# Designing a minibinder against a CBS domain protein

The target is a CBS domain-containing protein from an Omnitrophica bacterium. Its site is a largely helical surface where hydrophobic side chains lie among acidic ones.

Target sequence: MKAKDVMSKDVITISPSAGMKEIYGILKKTRYGGIPVVDSEKRILGMVTKSEILAVFLPDYFDMLGENITFIDDFGTLDEEFESMPSFELFVAEDIMKKGSVTIDENASLLKVAAVMKKYRVRRVLVEKDNILKGIITRGDICKGFFEDREINNV

The 63-residue minibinder meets this site with two helices and nearby loops.

Starting sequence: ESDLDANGKISRAFYERQRAKWVSRASRLEVRARARGIEDARQVALSYLRLFSASHEFVRKYQ

Computed backbone of the complex, before any changes:
């Protein structure tokens, strides 16, 4: 069984110029928890999740505080600067996306897909051929492929 | 790896990478705001950079 045999082919994607309203609207509807960003030839540019949206106003600095963040209550100055921030509609996918993504070739073994997900600790993998997006695989799709393949292997 | 200095504080290299990212984003915001006819497009970009500066000061205070 290959990646292309279990992948979802009807993947909603966005261009690098897609605005935040479009991004959030798609994220609410997608079952994959992320949106591939592709160019006009469907070459993979990156990925946008809810984490990338939050990172617009939550700089990587907060990761540096670690557990200390739970003991801090005084956010007054940050709250004031956040309230004066410009509209999120000015941000586009290219500004916020995580560049690159965990990808796999469409002819890869399904077990390789599972191993790659485990190695990189990702919930989803983009399926490609020559960097052209072909589909997306989640852990649920892998499980579904193994347990619901009666029509392919047993029937 | 170079995100923290020998004392566990934000390294200069990490600060400069974050600053460059936010400055680049702010510059694109200004251009985009101007193209959309938003009044005071420069203030849009400066407001975003103020959030960055405040975030940096916040983390330095509590490190």

All structures and binding effects here are computed, not measured. Each candidate is built on the running best and compared with it, beginning with the starting design.

## Outer contacts and the aromatic face

What does R28H do in the binder's first helix? Predicted affinity stays about the same, so the starting design stands. Histidine trades arginine's salt bridge with target Asp95 for a hydrogen bond, suggesting that either polar contact serves.

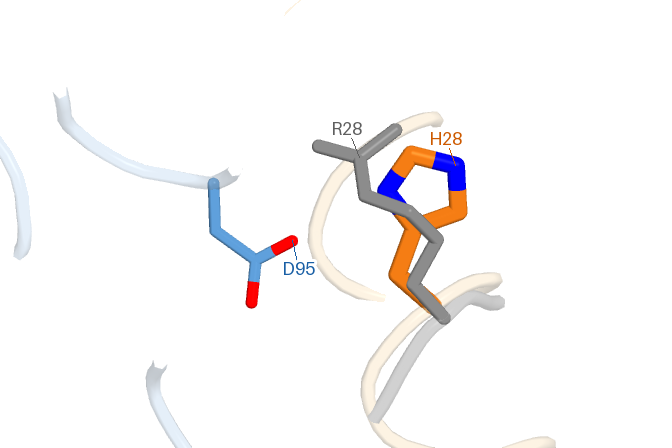
R28H beside target Asp95, with the old side chain in gray, the new one in orange and the target in blue. Here and below, any dashes link polar atoms that lie close in one sampled model; some don't hold up in repeat predictions, and the text doesn't count them.

How does S47T fare in the second helix? It leaves predicted affinity essentially unchanged and is not kept. Serine only grazes target Ser84, Met85 and Pro86; threonine's extra methyl brings packing against Ser84, apparently too little to matter.

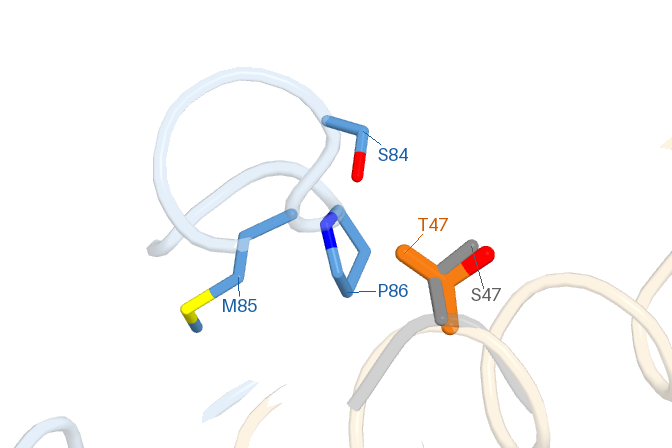
S47T with target Ser84, Met85 and Pro86.

What about adding a hydroxyl with F14Y? Predicted affinity holds level, and phenylalanine stays. The ring loses contact with target Asp60 but still covers Tyr61 and Met64, which either aromatic residue seems able to do.

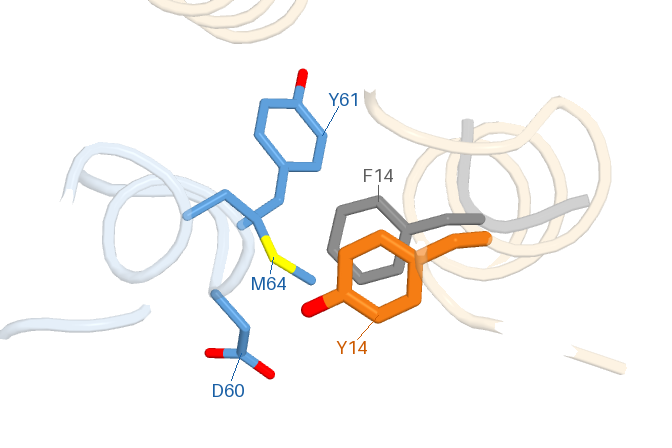
F14Y with target Asp60, Tyr61 and Met64.

## Across both helices

What follows from Q18E+R36K+F58I? There is no clear change in predicted affinity, and none is kept. Binder Glu18 adds packing on target Pro59 and hydrogen-bonds to the Asp60 backbone, but sits near that residue's like charge. Binder Lys36 lacks arginine's bond to the target's Glu89 backbone. Binder Ile58 misses target Leu65, while binder Leu51 and Ala54 gain contact with target Leu78. Gains and losses may cancel.

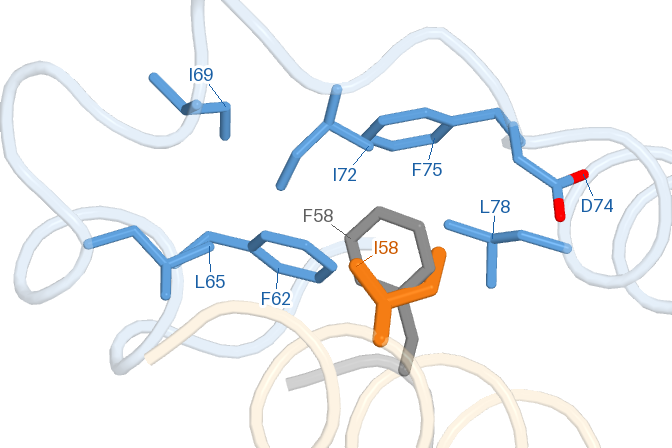
F58I with target Phe62, Leu65, Ile72, Phe75 and Leu78.

How does I10L+Q18E+S55L compare? Predicted affinity increases, making this the running best. Binder Leu10 keeps isoleucine's contacts with target Tyr61 and Met64, and Glu18 behaves as before. Where binder Ser55 touched only target Pro59, leucine also reaches Phe62 and Leu78. Filling that hydrophobic space is a plausible benefit, though no mutation can be credited alone.

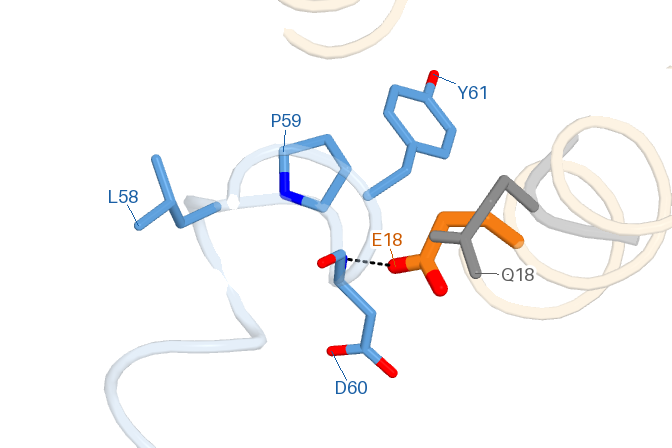
Q18E with target Pro59, Asp60 and Tyr61.

What happens with V59F? Predicted affinity increases greatly, and this candidate becomes the running best. The binder's valine packed against target Tyr61 and Phe62; phenylalanine extends that contact to Met64 and Leu65. The larger ring probably buries hydrophobic surface that valine left uncovered.

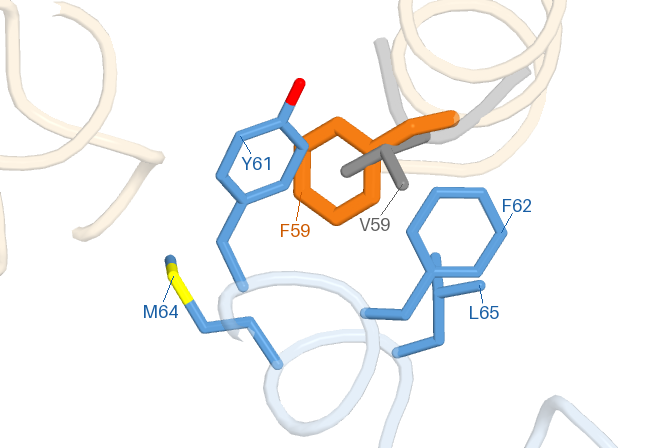
V59F with target Tyr61, Phe62, Met64 and Leu65.

## The opening loop and the charged end of helix 1

What does L10Y bring to the binder's opening loop? Predicted affinity decreases sharply, so leucine stays. Tyrosine still touches target Tyr61 and Met64, but binder Leu4 loses target Met64, and binder Phe14 loses target Asp60 and Tyr61. The bulky ring may displace its neighbors.

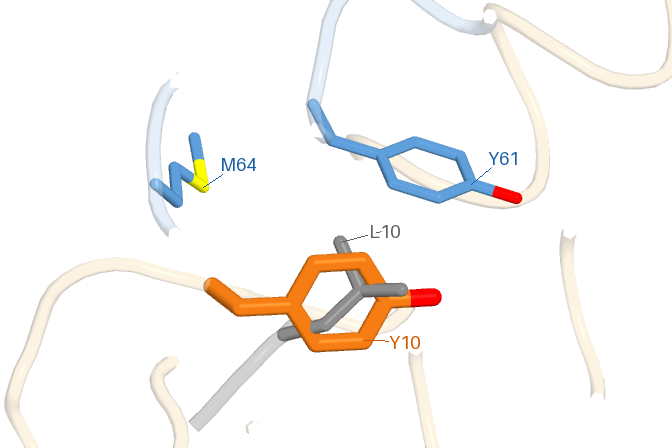
L10Y with target Tyr61 and Met64.

And R32P? This candidate is dropped, with a decrease in predicted affinity. Arginine formed a salt bridge with target Asp95, hydrogen-bonded to the Leu90 backbone and packed against Leu90 and Val92. Proline merely brushes Leu90 and may also strain the helix.

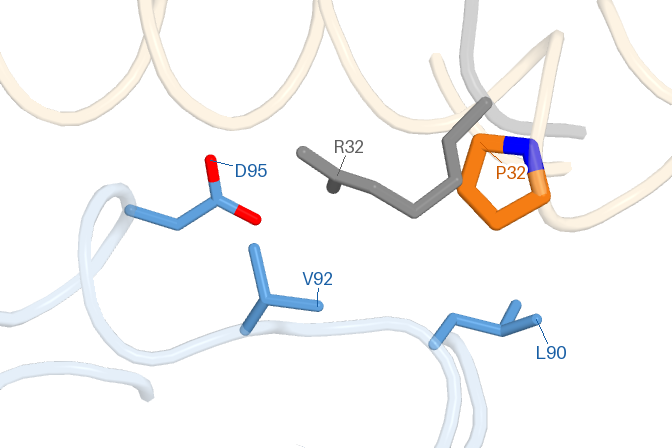
R32P with target Leu90, Val92 and Asp95.

Where does L10F+R36E+F58I lead? A large decrease in predicted affinity rules it out. Binder Phe10 retains leucine's partners, but Glu36 loses the bond to the target's Glu89 backbone and most contact with Leu90. Binder Ile58 gives up target Phe62 and Asp74. The causes cannot be separated, although a ring at position 10 echoes L10Y.

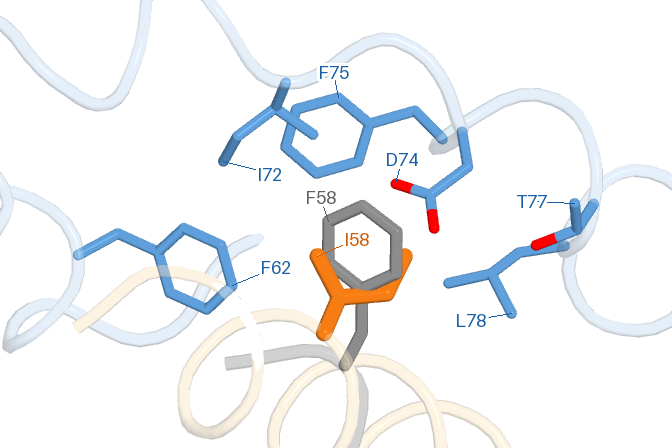
F58I with target Phe62, Ile72, Asp74, Phe75 and Leu78.

## Around target Tyr61 and out to the rim

What is the effect of Y15A+E18A+F59Y? Predicted affinity decreases steeply, and the set is discarded. Binder Ala15 no longer reaches target Tyr61, and binder Ala18 keeps that contact but loses target Pro59 and Asp60. Binder Tyr59 touches the same residues as phenylalanine. The shortened side chains could explain the result, as could a hydroxyl in hydrophobic surroundings.

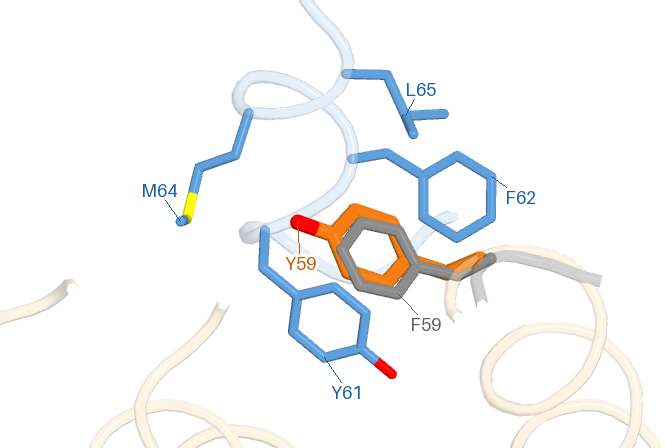
F59Y with target Tyr61, Phe62, Met64 and Leu65.

What comes of adding a charge with A35E? Predicted affinity hardly moves, and alanine is retained. Neither side chain makes lasting contact with the target, which probably explains the indifference.

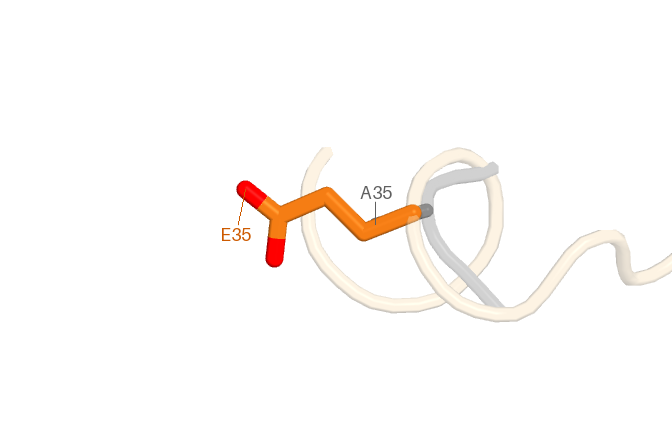
A35E, with no target residue near enough to be drawn.

How does the binder respond to L4G? Its predicted affinity decreases, so the mutation is set aside. Leucine rested against target Met64, which glycine scarcely reaches. Glycine may also loosen the loop.

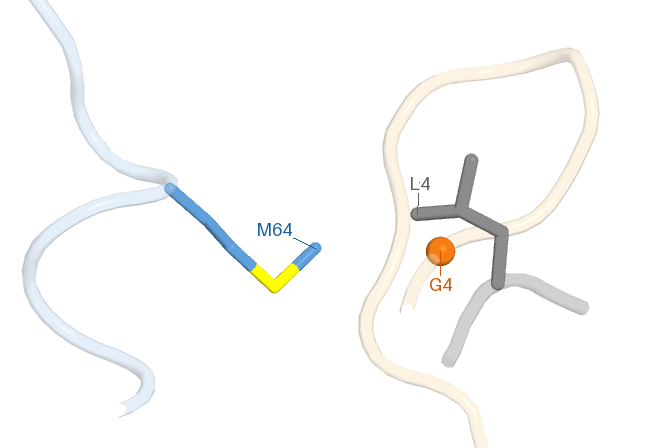
L4G with target Met64.

What about F52V in the second helix? The decrease in predicted affinity is large, and phenylalanine remains. Its ring lay against target Pro59 and Tyr61, whereas valine holds neither. Binder Phe14 and Tyr15 lose contacts too, suggesting that the ring supports the surrounding cluster.

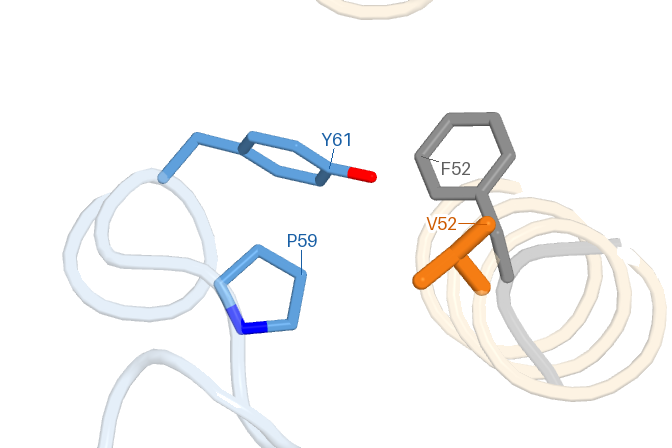
F52V with target Pro59 and Tyr61.

What does the larger ring of F59W do? Predicted affinity decreases, leaving the running best unchanged. Tryptophan gains a hydrogen bond to the target's Tyr61 backbone and keeps packing on Tyr61, Phe62 and Leu65, but loses Met64. Shape seems to count for more here than size or an added bond.

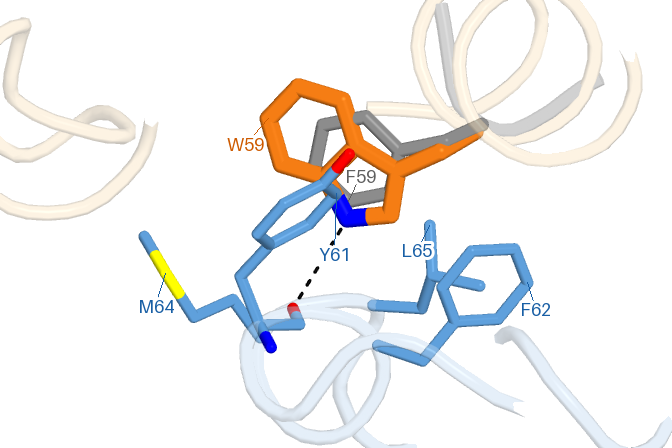
F59W with target Tyr61, Phe62, Met64 and Leu65.

## The patches around target Leu90 and Asp60

How does R32M+L51Y+H56M perform? Predicted affinity decreases markedly, and the candidate is rejected. Binder Tyr51 adds packing on target Phe57 and Leu78 and a bond to the Phe57 backbone. However, binder Met32 loses arginine's bonds to target Asp95 and Leu90, and binder Met56 loses histidine's bond to target Tyr61. These polar losses may outweigh the new contacts.

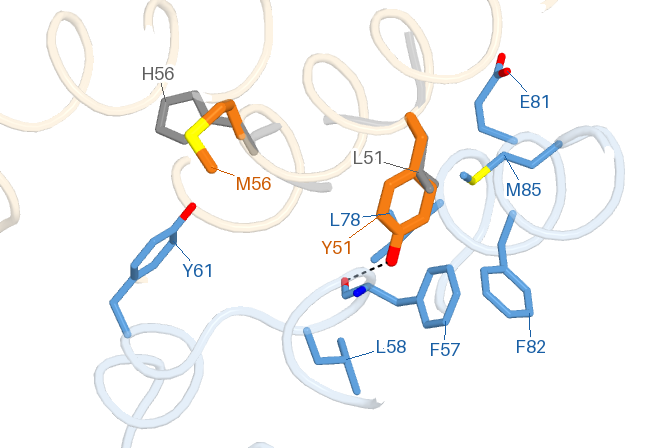
L51Y+H56M with target Phe57, Tyr61, Leu78, Glu81, Phe82 and Met85.

What results from K9I+L10V+L29R? It brings a large decrease in predicted affinity and is not adopted. Binder position 9 hardly touched the target to begin with, and Val10 keeps leucine's partners. Binder Leu29 covered target Pro86, Leu90 and Phe91, but arginine holds only Phe91. A charge in this hydrophobic patch is one likely cost.

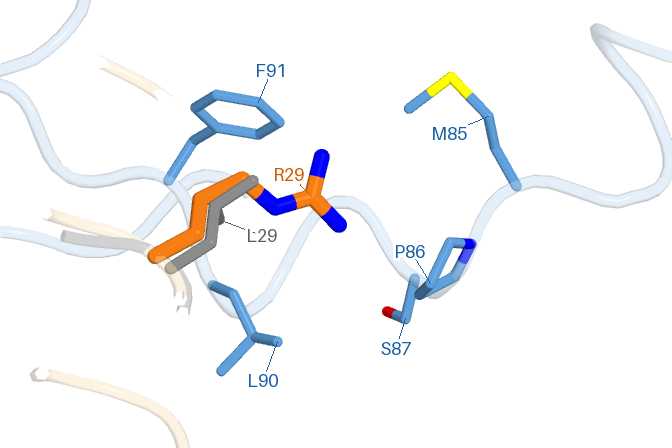
L29R with target Pro86, Leu90 and Phe91.

And L29V+F52Y+Q63M? Predicted affinity decreases substantially, so none carries forward. Binder Val29 keeps leucine's partners, Tyr52 swaps packing on target Tyr61 for a hydrogen bond, and binder Met63 gains target Met64. Meanwhile, binder Leu4 and Phe14 lose that same methionine. The cluster may be disturbed, but the contacts do not identify which mutation is responsible.

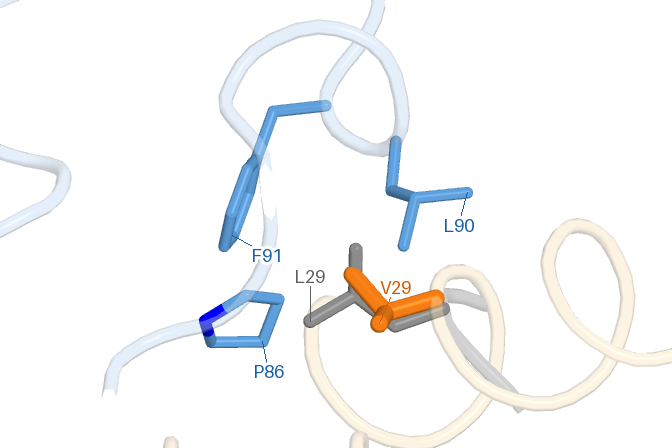
L29V with target Pro86, Leu90 and Phe91.

What happens when E18L removes a negative charge beside target Asp60? Predicted affinity decreases strongly, and glutamate stays. Leucine still packs on target Pro59 and Tyr61 but cannot hydrogen-bond to the Asp60 backbone, and binder Lys21 loses its salt bridge to target Asp60. This polar network appears to be worth more than relief from charge repulsion.

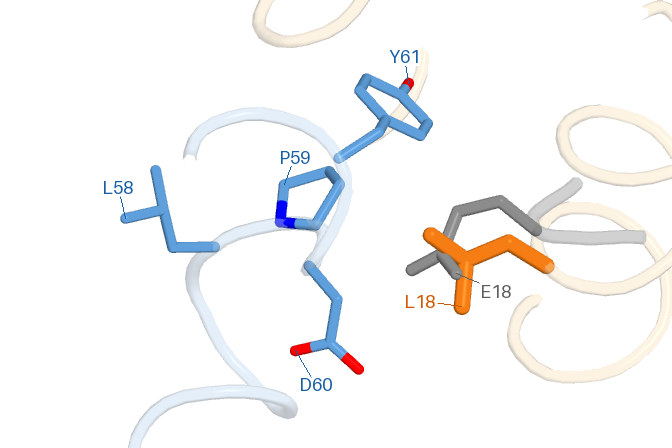
E18L with target Pro59, Asp60 and Tyr61.

## The whole interface

The best design carries I10L+Q18E+S55L+V59F. Its predicted affinity is far higher than the starting design's, and its interface is modelled with confidence.

Final sequence: ESDLDANGKLSRAFYERERAKWVSRASRLEVRARARGIEDARQVALSYLRLFSALHEFFRKYQ

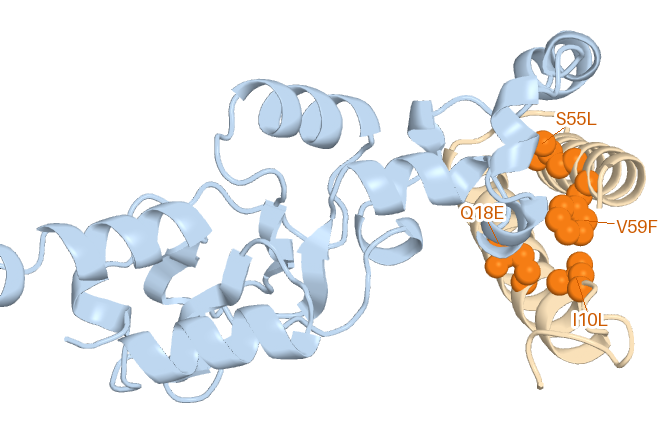
The final complex, with the target in pale blue, the binder in pale orange and the mutated side chains as orange spheres.

The predictions favor close hydrophobic packing around the target's Pro59, Tyr61, Phe62, Met64 and Leu65. On the binder, this means phenylalanine at 52 and 59, leucine at 4, a nonaromatic residue such as leucine at 10, and probably leucine at 55. Binder Leu29 appears to suit the second patch, at target Pro86, Leu90 and Phe91.

They also favor polar support beside these patches: a hydrogen-bonding glutamate or glutamine at binder position 18 near target Asp60, and arginine at binder position 32 reaching target Asp95 and the Leu90 backbone. Binder positions 14, 28, 35 and 47 tolerate the single mutations tried.

The predictions argue against shrinking binder residues 4 or 52, putting a ring at 10, enlarging 59 to tryptophan, or removing the hydrogen-bonding groups at 18 and 32.